# Fitting a nanobody to the small subunit of exodeoxyribonuclease 7

The surface we are looking at is mostly helical and rich in charged side chains, with a few leucines and alanines among them and a lysine-bearing tail at one end. It belongs to our target, the exodeoxyribonuclease 7 small subunit from Acidaminococcus.

Here is the target: MAAKKATFEDNMKRLEEIVEALESGNLPLEDTVKLYKEGMTLSAQCGAALKKVEQEVQKVTETTSGDVKLELFPEEDA

And here is the starting nanobody: EVQLVESGGGLVQPGGSLRLSCAASGFSFSIDVMSWVRQAPGKGLEWVAVISGSGALIDYVDSVKGRFTISRDNAKKSLYLQMNSLRAEDTAVYYCARPDPDSGNYYDVDGAVRGQGTLVTVSS

Predicted starting complex, target first:
């Protein structure tokens, strides 16, 4: 059986769970540090996935007519 | 120090059921993603199931979906695998595992902390 990789959606679910646990304020310091470290790793992975999508969007807009401006996921202007 | 101790394995006929348990100590458990992995005779490690700290993320390898249920009791620092409709191909040593949270991949078996395992034999 080939190793399974976490999807973007899986990573987002875990990240949301981590944020909720950290926001509770009820964790021992060791647990807080562990979750923060994992959260930073997952955030970086999600950011990399979004940047890859961003690059594909830019490539599509560059291969179509010159009418389409570059728009990125975190910014939506007309 | 981190310890994971599996129990509940045994010999069972095809179609039977077993419930595996894992007792965790030496870490917080409740915030960790936990998994079950297995190793069939002469084979490599195979990821079986995963459950996140609150249970918000649960997933299974396709071959066990609908037959196996992963669960946890954070108050008891315990992980469980209910195995129903067992088949001969489920024969393996089953390990309780804690994936490395820093790896960013909780399906990875190579970097996971594992216990000694419990043998499940499904034979007619």
């Amino acid at each position: 059986m080939a190793a399974k990789k976490a999807t973007f959606e899986d990573n987002m679910k875990r990240l949301e769970e981590i944020v909720e646990a950290l926001e509770s304020g009820n964790l021992p310091l060791e647990d807080t540090v562990k979750l923060y470290k994992e959260g930073m790793t997952l955030s970086a992975q999600c950011g990399a996935a979004l940047k890859k999508v961003e690059q594909e969007v830019q490539k599509v807009t560059e291969t179509t007519s010159g009418d389409v401006k570059l728009e990125l996921f975190p910014e939506e202007d007309a | 120090e981190v310890q994971l101790v599996e129990s509940g394995g045994g010999l069972v006929q095809p179609g039977g059921s077993l419930r595996l348990s894992c007792a965790a100590s030496g870490f917080s458990f409740s915030i960790d993603v936990m998994s079950w992995v297995r190793q069939a005779p002469g084979k490599g490690l195979e990821w079986v199931a995963v459950i996140s700290g609150s249970g918000a993320l649960i997933d299974y390898v396709d071959s066990v979906k609908g037959r196996f249920t992963i669960s946890r009791d954070n108050a008891k620092k315990s992980l469980y695998l209910q195995m129903n409709s067992l088949r001969a191909e489920d024969t393996a040593v089953y390990y309780c595992a804690r994936p490395d949270p820093d790896s960013g991949n909780y399906y990875d078996v190579d970097g996971a902390v594992r216990g000694q395992g419990t043998l499940v034999t499904v034979s007619s």

Every structure is computed, and every outcome reflects a model's rating of the predicted interface rather than a measurement. Numbering runs sequentially along each chain, without an antibody scheme. I will flag the target's residues as such; all others are the nanobody's.

## 1. Positions 53, 98 and 106

We begin with p.Gly53Met + p.Arg98Trp + p.Tyr106Gln, which scores above the start and becomes the running best.

In CDR2, Met53 keeps glycine's backbone hydrogen bond to target Glu17 and adds packing against target Glu17, Ala21 and Leu35. In CDR3, Trp98 makes no steady contact but removes a positive charge near target Lys34. Gln106 trades tyrosine's contacts with target Ala6, Asp10, Asn11 and Arg14 for a hydrogen bond to target Glu38. Added packing and less repulsion may explain the gain, but we cannot divide the credit.

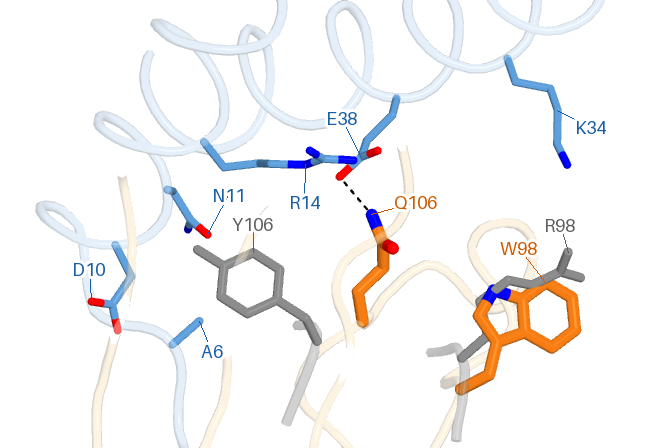
Here are p.Tyr106Gln and p.Arg98Trp, old side chains gray and new ones orange, with target Asp10, Arg14, Lys34 and Glu38 in blue. Here and below, any dashes link polar atoms that lie close in one sampled model; the description keeps to bonds found in a majority of the models.

## 2. Positions 52 and 110

Next, p.Ser52Asp + p.Asp110Asn ranks far worse than the running best.

Ser52 hydrogen-bonds to target Glu17, while Asp110 only grazes target Ala2. The variant cannot be placed with confidence, so repulsion between Asp52 and that glutamate is only a plausible guess.

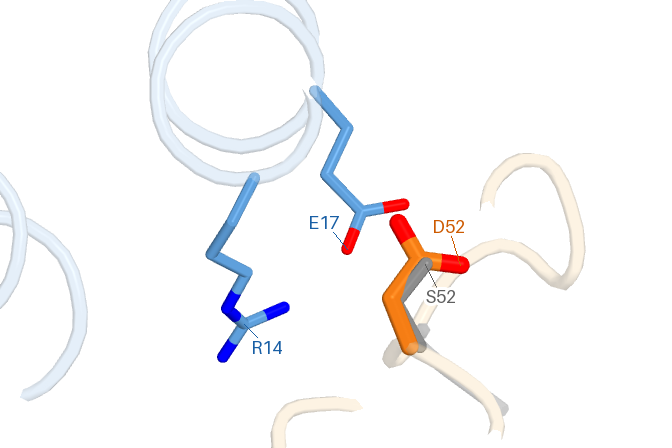
We see p.Ser52Asp, laid onto the earlier design's pose, beside target Arg14 and Glu17.

## 3. Positions 32 and 106

With p.Asp32Tyr + p.Gln106Phe, predicted binding is greatly improved, and we carry both mutations into the running best.

In CDR1, Asp32 hardly reaches the target, whereas Tyr32 hydrogen-bonds to target Asp31 and lies against target Lys34 and Leu35. Phe106 gives up the bond to target Glu38 and settles among target Ala6, Asp10, Arg14 and Leu42. Trp98 now meets target Lys34 too. Notice that even charged residues offer carbon chains for a ring to rest on, which may be why this pair suits the surface.

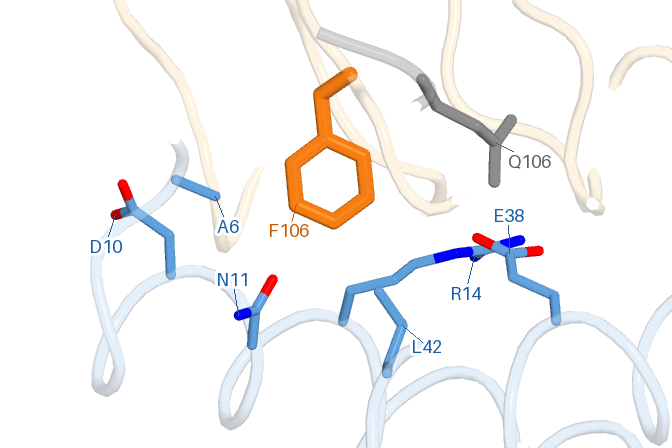
This is p.Gln106Phe among target Ala6, Asp10, Arg14, Glu38 and Leu42.

## 4. Positions 57, 103 and 104

The variant p.Leu57Asn + p.Ser103Thr + p.Gly104His scores far below the running best.

Asn57 leaves target Asp10 for target Lys13 and Glu17, and Thr103 finds no steady partner. His104 replaces a backbone hydrogen bond to target Gln45 with packing. Meanwhile, Tyr32 loses target Asp31 and Lys34, suggesting that the new contacts shift the whole fit.

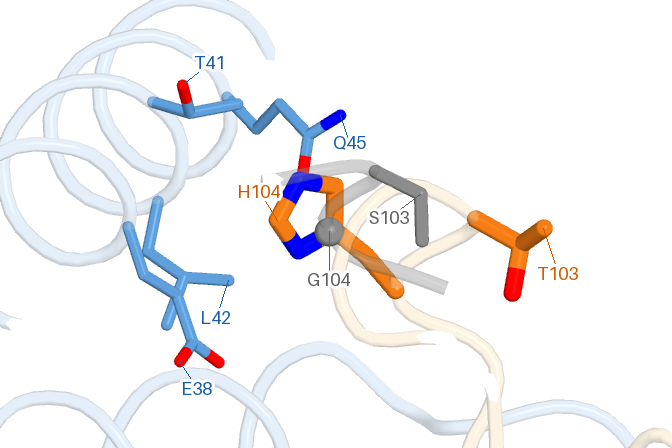
Target Thr41, Leu42 and Gln45 appear with p.Gly104His and p.Ser103Thr.

## 5. Positions 54 and 103

For p.Ser54Lys + p.Ser103Val, predicted binding is reduced.

Lys54 exchanges serine's side-chain hydrogen bond to target Glu17 for a salt bridge with target Glu20, while position 103 stays peripheral. Perhaps the salt bridge does not repay the lost bond.

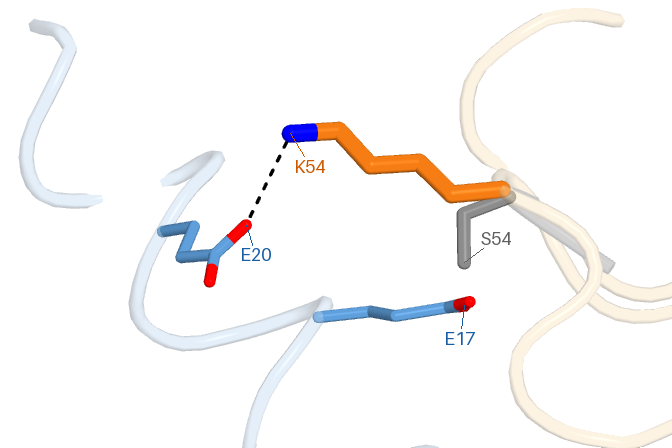
Here p.Ser54Lys sits beside target Glu17 and Glu20.

## 6. Positions 32 and 53

Now p.Tyr32Glu + p.Met53Ala is predicted to bind much more weakly.

Glu32 forms a salt bridge with target Lys34, but it sacrifices tyrosine's contacts and approaches the like charge of target Glu38. Ala53 keeps only the backbone bond to target Glu17. Lost packing at both positions probably outweighs the new ion pair.

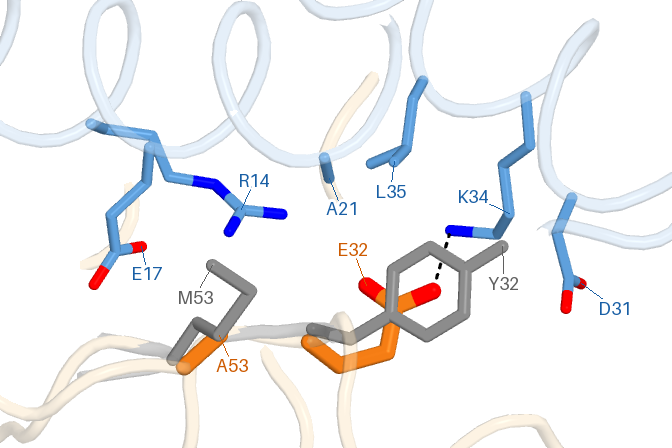
We see p.Tyr32Glu and p.Met53Ala with target Glu17, Ala21, Asp31, Lys34 and Leu35.

## 7. Positions 53 and 54

The pair p.Met53Gly + p.Ser54Phe ranks worse than the running best.

Phe54 takes over methionine's packing against target Glu17 and Ala21, and neighboring backbone adds bonds to that glutamate. Serine's hydroxyl bond is gone, however, and moving the bulk along by one position apparently makes an incomplete substitute.

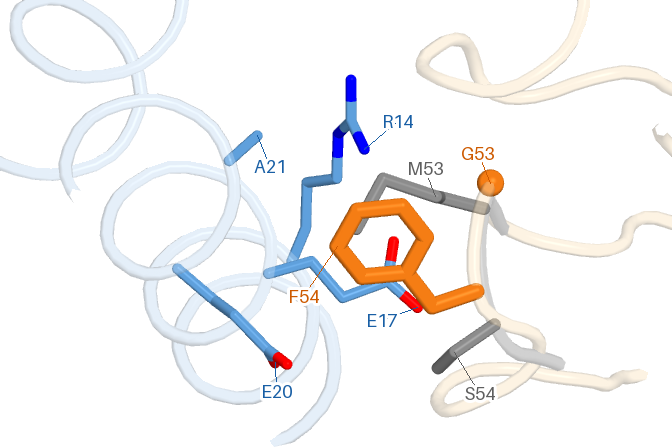
Target Glu17, Glu20 and Ala21 accompany p.Ser54Phe and p.Met53Gly.

## 8. Positions 53 and 106

With p.Met53Gly + p.Phe106Tyr, predicted binding is sharply reduced.

Methionine's packing disappears again. Tyr106 hydrogen-bonds to target Glu38 and rests against it, leaving the patch that phenylalanine covers. The hydroxyl may favor this move, though tyrosine occupies much of that patch in the starting design, so context seems to matter.

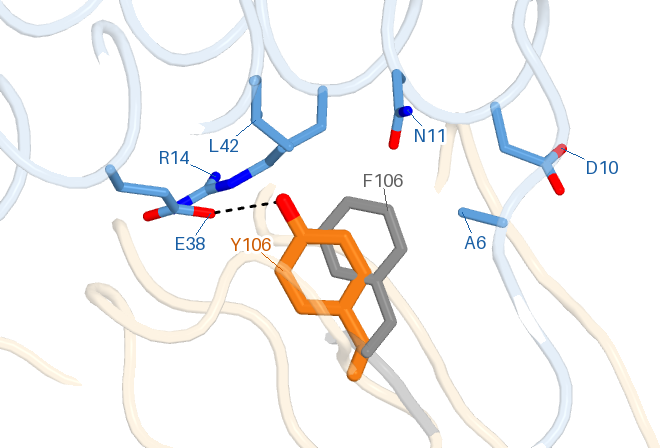
This is p.Phe106Tyr with target Ala6, Asp10, Arg14, Glu38 and Leu42.

## 9. Positions 52, 54 and 107

Together, p.Ser52Thr + p.Ser54Tyr + p.Tyr107Asn score far below the running best.

Thr52 preserves its hydrogen bond to target Glu17, while Tyr54 swaps a side-chain bond there for packing. Asn107 still touches target Lys4 and Ala6, but loses target Lys5 and the bond to target Asp10. Tyr32 also loses contacts, so the cost may span all three loops.

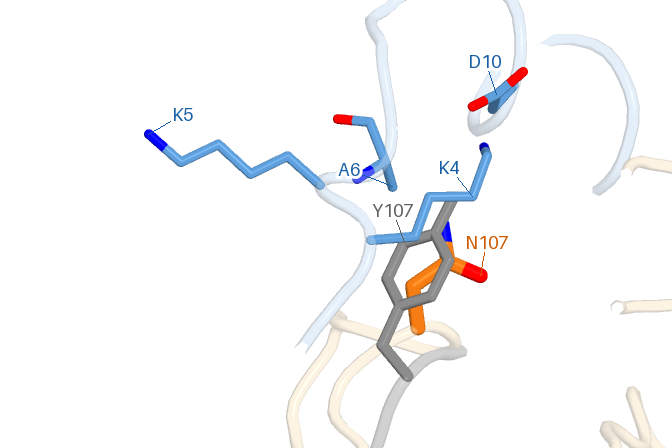
Here is p.Tyr107Asn beside target Lys4, Lys5, Ala6 and Asp10.

## 10. Positions 32, 33 and 53

We turn to p.Tyr32Asn + p.Val33Glu + p.Met53Gln, which ranks far worse.

Three packing side chains, including Val33 against target Arg14, become more polar. Losing nonpolar surface is a reasonable suspicion, but without a reliable pose we have no new contacts to inspect.

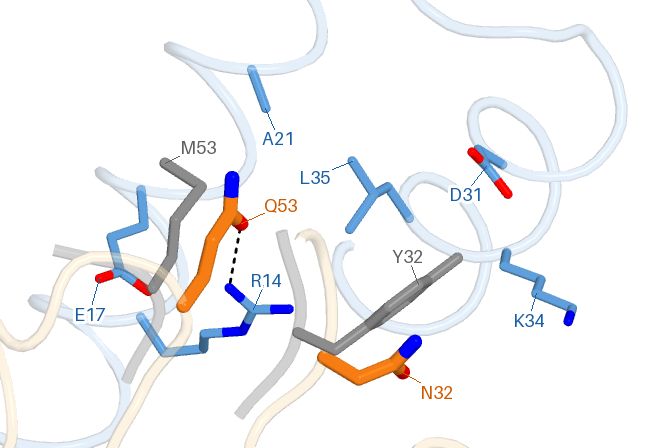
We see p.Met53Gln and p.Tyr32Asn with target Glu17, Ala21, Asp31 and Leu35.

## 11. Positions 53, 54 and 106

The variant p.Met53Gly + p.Ser54Phe + p.Phe106Trp is predicted to bind more weakly than the running best.

CDR2 behaves much as in variant 7, which also falls short. Trp106 retains phenylalanine's partners, reaches target Asn11 and hydrogen-bonds to target Glu38. The comparable setback suggests that tryptophan is tolerated here, without rescuing the other two mutations.

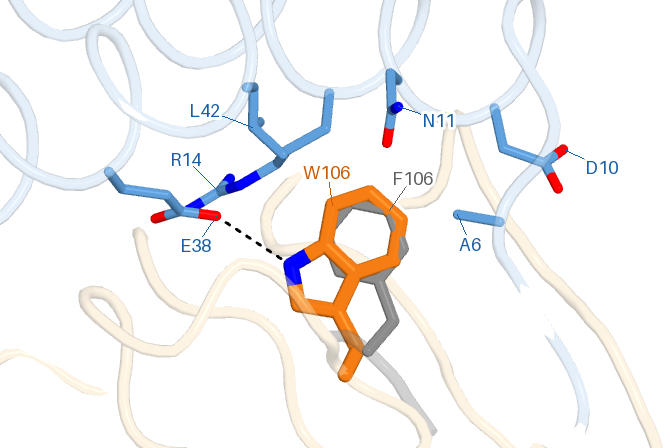
Target Ala6, Asp10, Asn11, Arg14, Glu38 and Leu42 are drawn with p.Phe106Trp.

## 12. Positions 32, 53 and 54

For p.Tyr32Glu + p.Met53Gly + p.Ser54Leu, predicted binding is greatly reduced.

Glu32 again gives up tyrosine's contacts and nears target Glu38, now without a salt bridge of its own. Leu54 leans on target Glu17, but methionine's packing and serine's side-chain bond are lost. Repulsion and poorer coverage may both contribute.

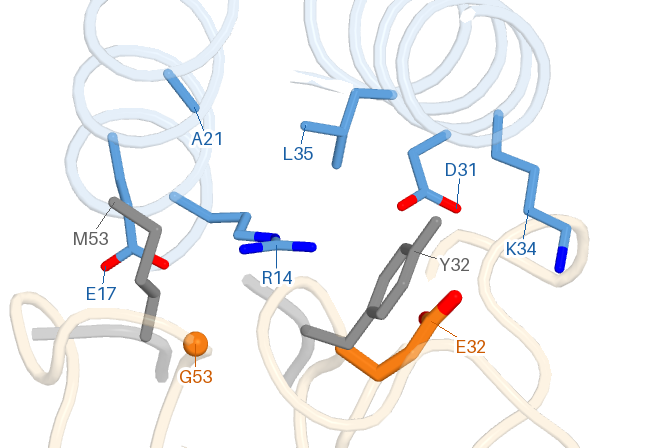
Here are p.Tyr32Glu and p.Met53Gly with target Glu17, Ala21, Lys34 and Leu35.

## 13. Positions 54 and 98

The pair p.Ser54Leu + p.Trp98Arg scores below the running best.

Leu54 replaces the hydroxyl bond to target Glu17 with packing. Arg98 loses tryptophan's contact with target Lys34, and Tyr32 lets go of that lysine and target Asp31. Trp98 may help position Tyr32, although this pair cannot establish that.

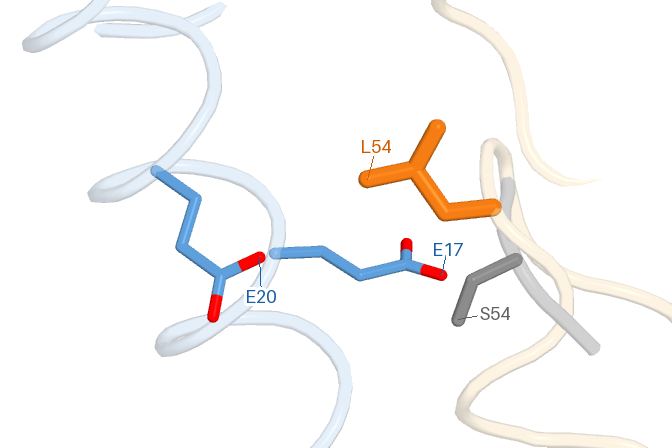
This is p.Ser54Leu beside target Glu17 and Glu20.

## 14. Positions 53, 56 and 106

Next comes p.Met53Gln + p.Ala56Leu + p.Phe106Val, ranking far worse.

Position 53 becomes polar, the peripheral Ala56 grows, and position 106 loses its ring. Valine may be too short to span target Ala6, Arg14 and Leu42, but no trustworthy pose emerges to test the idea.

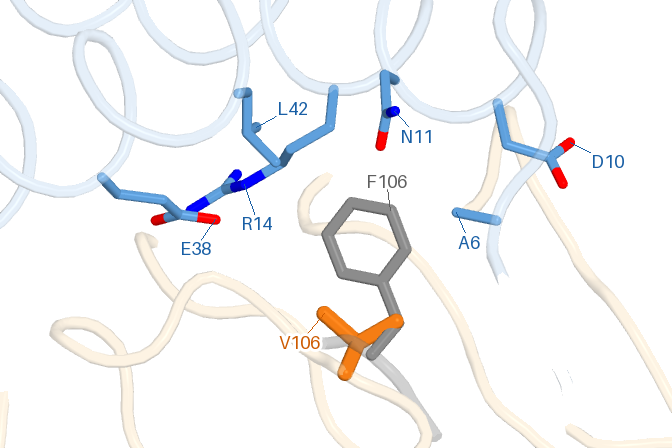
Overlaid on the earlier design's pose, p.Phe106Val appears with target Ala6, Asp10, Arg14 and Leu42.

## 15. Positions 28 and 107

With p.Ser28His + p.Tyr107Gln, the nanobody is predicted to bind more weakly.

His28 merely brushes target Asp31, where serine makes a hydrogen bond. Of tyrosine's partners, Gln107 keeps only target Lys4. Both ends of the interface appear to loosen.

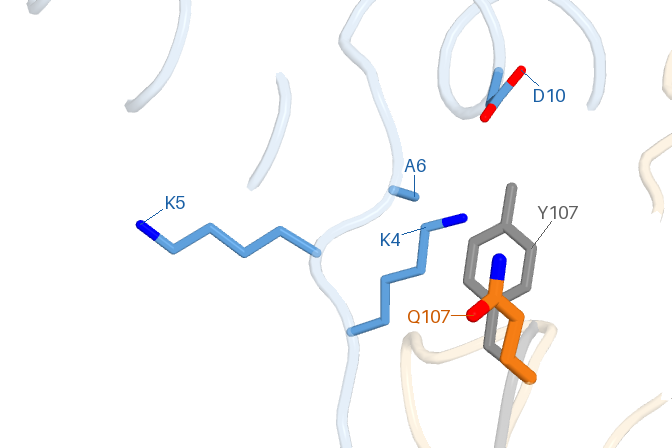
We see p.Tyr107Gln with target Lys4, Lys5, Ala6 and Asp10.

## 16. Positions 28 and 104

The variant p.Ser28Met + p.Gly104Ser scores far below the running best.

Met28 trades the hydrogen bond to target Asp31 for packing against target Leu27 and Pro28. Ser104 loses the backbone bond to target Gln45, perhaps because that loop shape favors glycine. Either loss could matter.

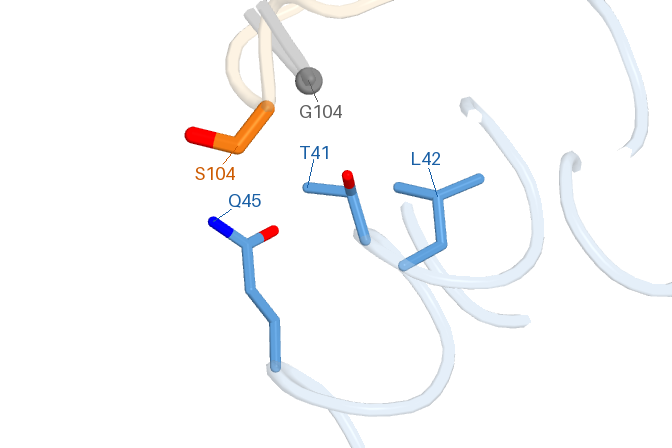
Here is p.Gly104Ser beside target Thr41, Leu42 and Gln45.

## What this target wants

The overall best is variant 3, carrying p.Asp32Tyr + p.Gly53Met + p.Arg98Trp + p.Tyr106Phe relative to the start. It ranks far better than the starting nanobody, and its interface is predicted with moderate confidence.

Here is its sequence: EVQLVESGGGLVQPGGSLRLSCAASGFSFSIYVMSWVRQAPGKGLEWVAVISMSGALIDYVDSVKGRFTISRDNAKKSLYLQMNSLRAEDTAVYYCAWPDPDSGNFYDVDGAVRGQGTLVTVSS

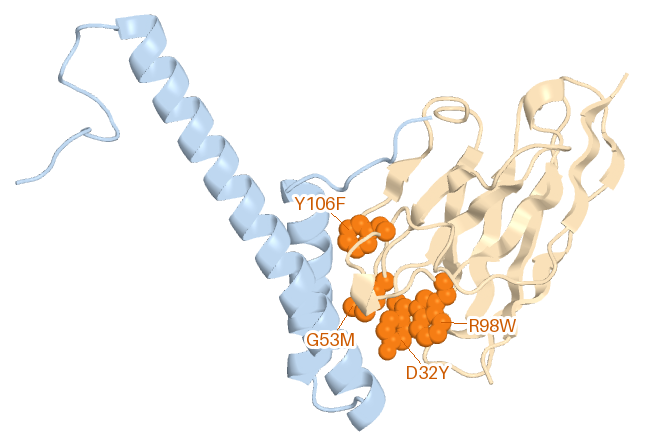
The whole final complex shows the target in pale blue, the nanobody in pale orange and the mutated side chains as orange spheres.

The predictions favor aromatic and nonpolar side chains across this charged surface: Tyr32 and Trp98 around target Lys34, Met53 over target Glu17 and Ala21, Phe106 among target Ala6, Arg14 and Leu42, and Tyr107 along the target's tail. They also favor keeping the small hydrogen-bonding residues: Ser28 at target Asp31, Ser52 and Ser54 at target Glu17, and Gly104 at target Gln45.

Because the mutations come in groups, each preference is an inference. With that caution, the predictions argue against acidic side chains at 32 or 52, against shrinking the packing residues, and against trading those small residues' hydrogen bonds for bulk.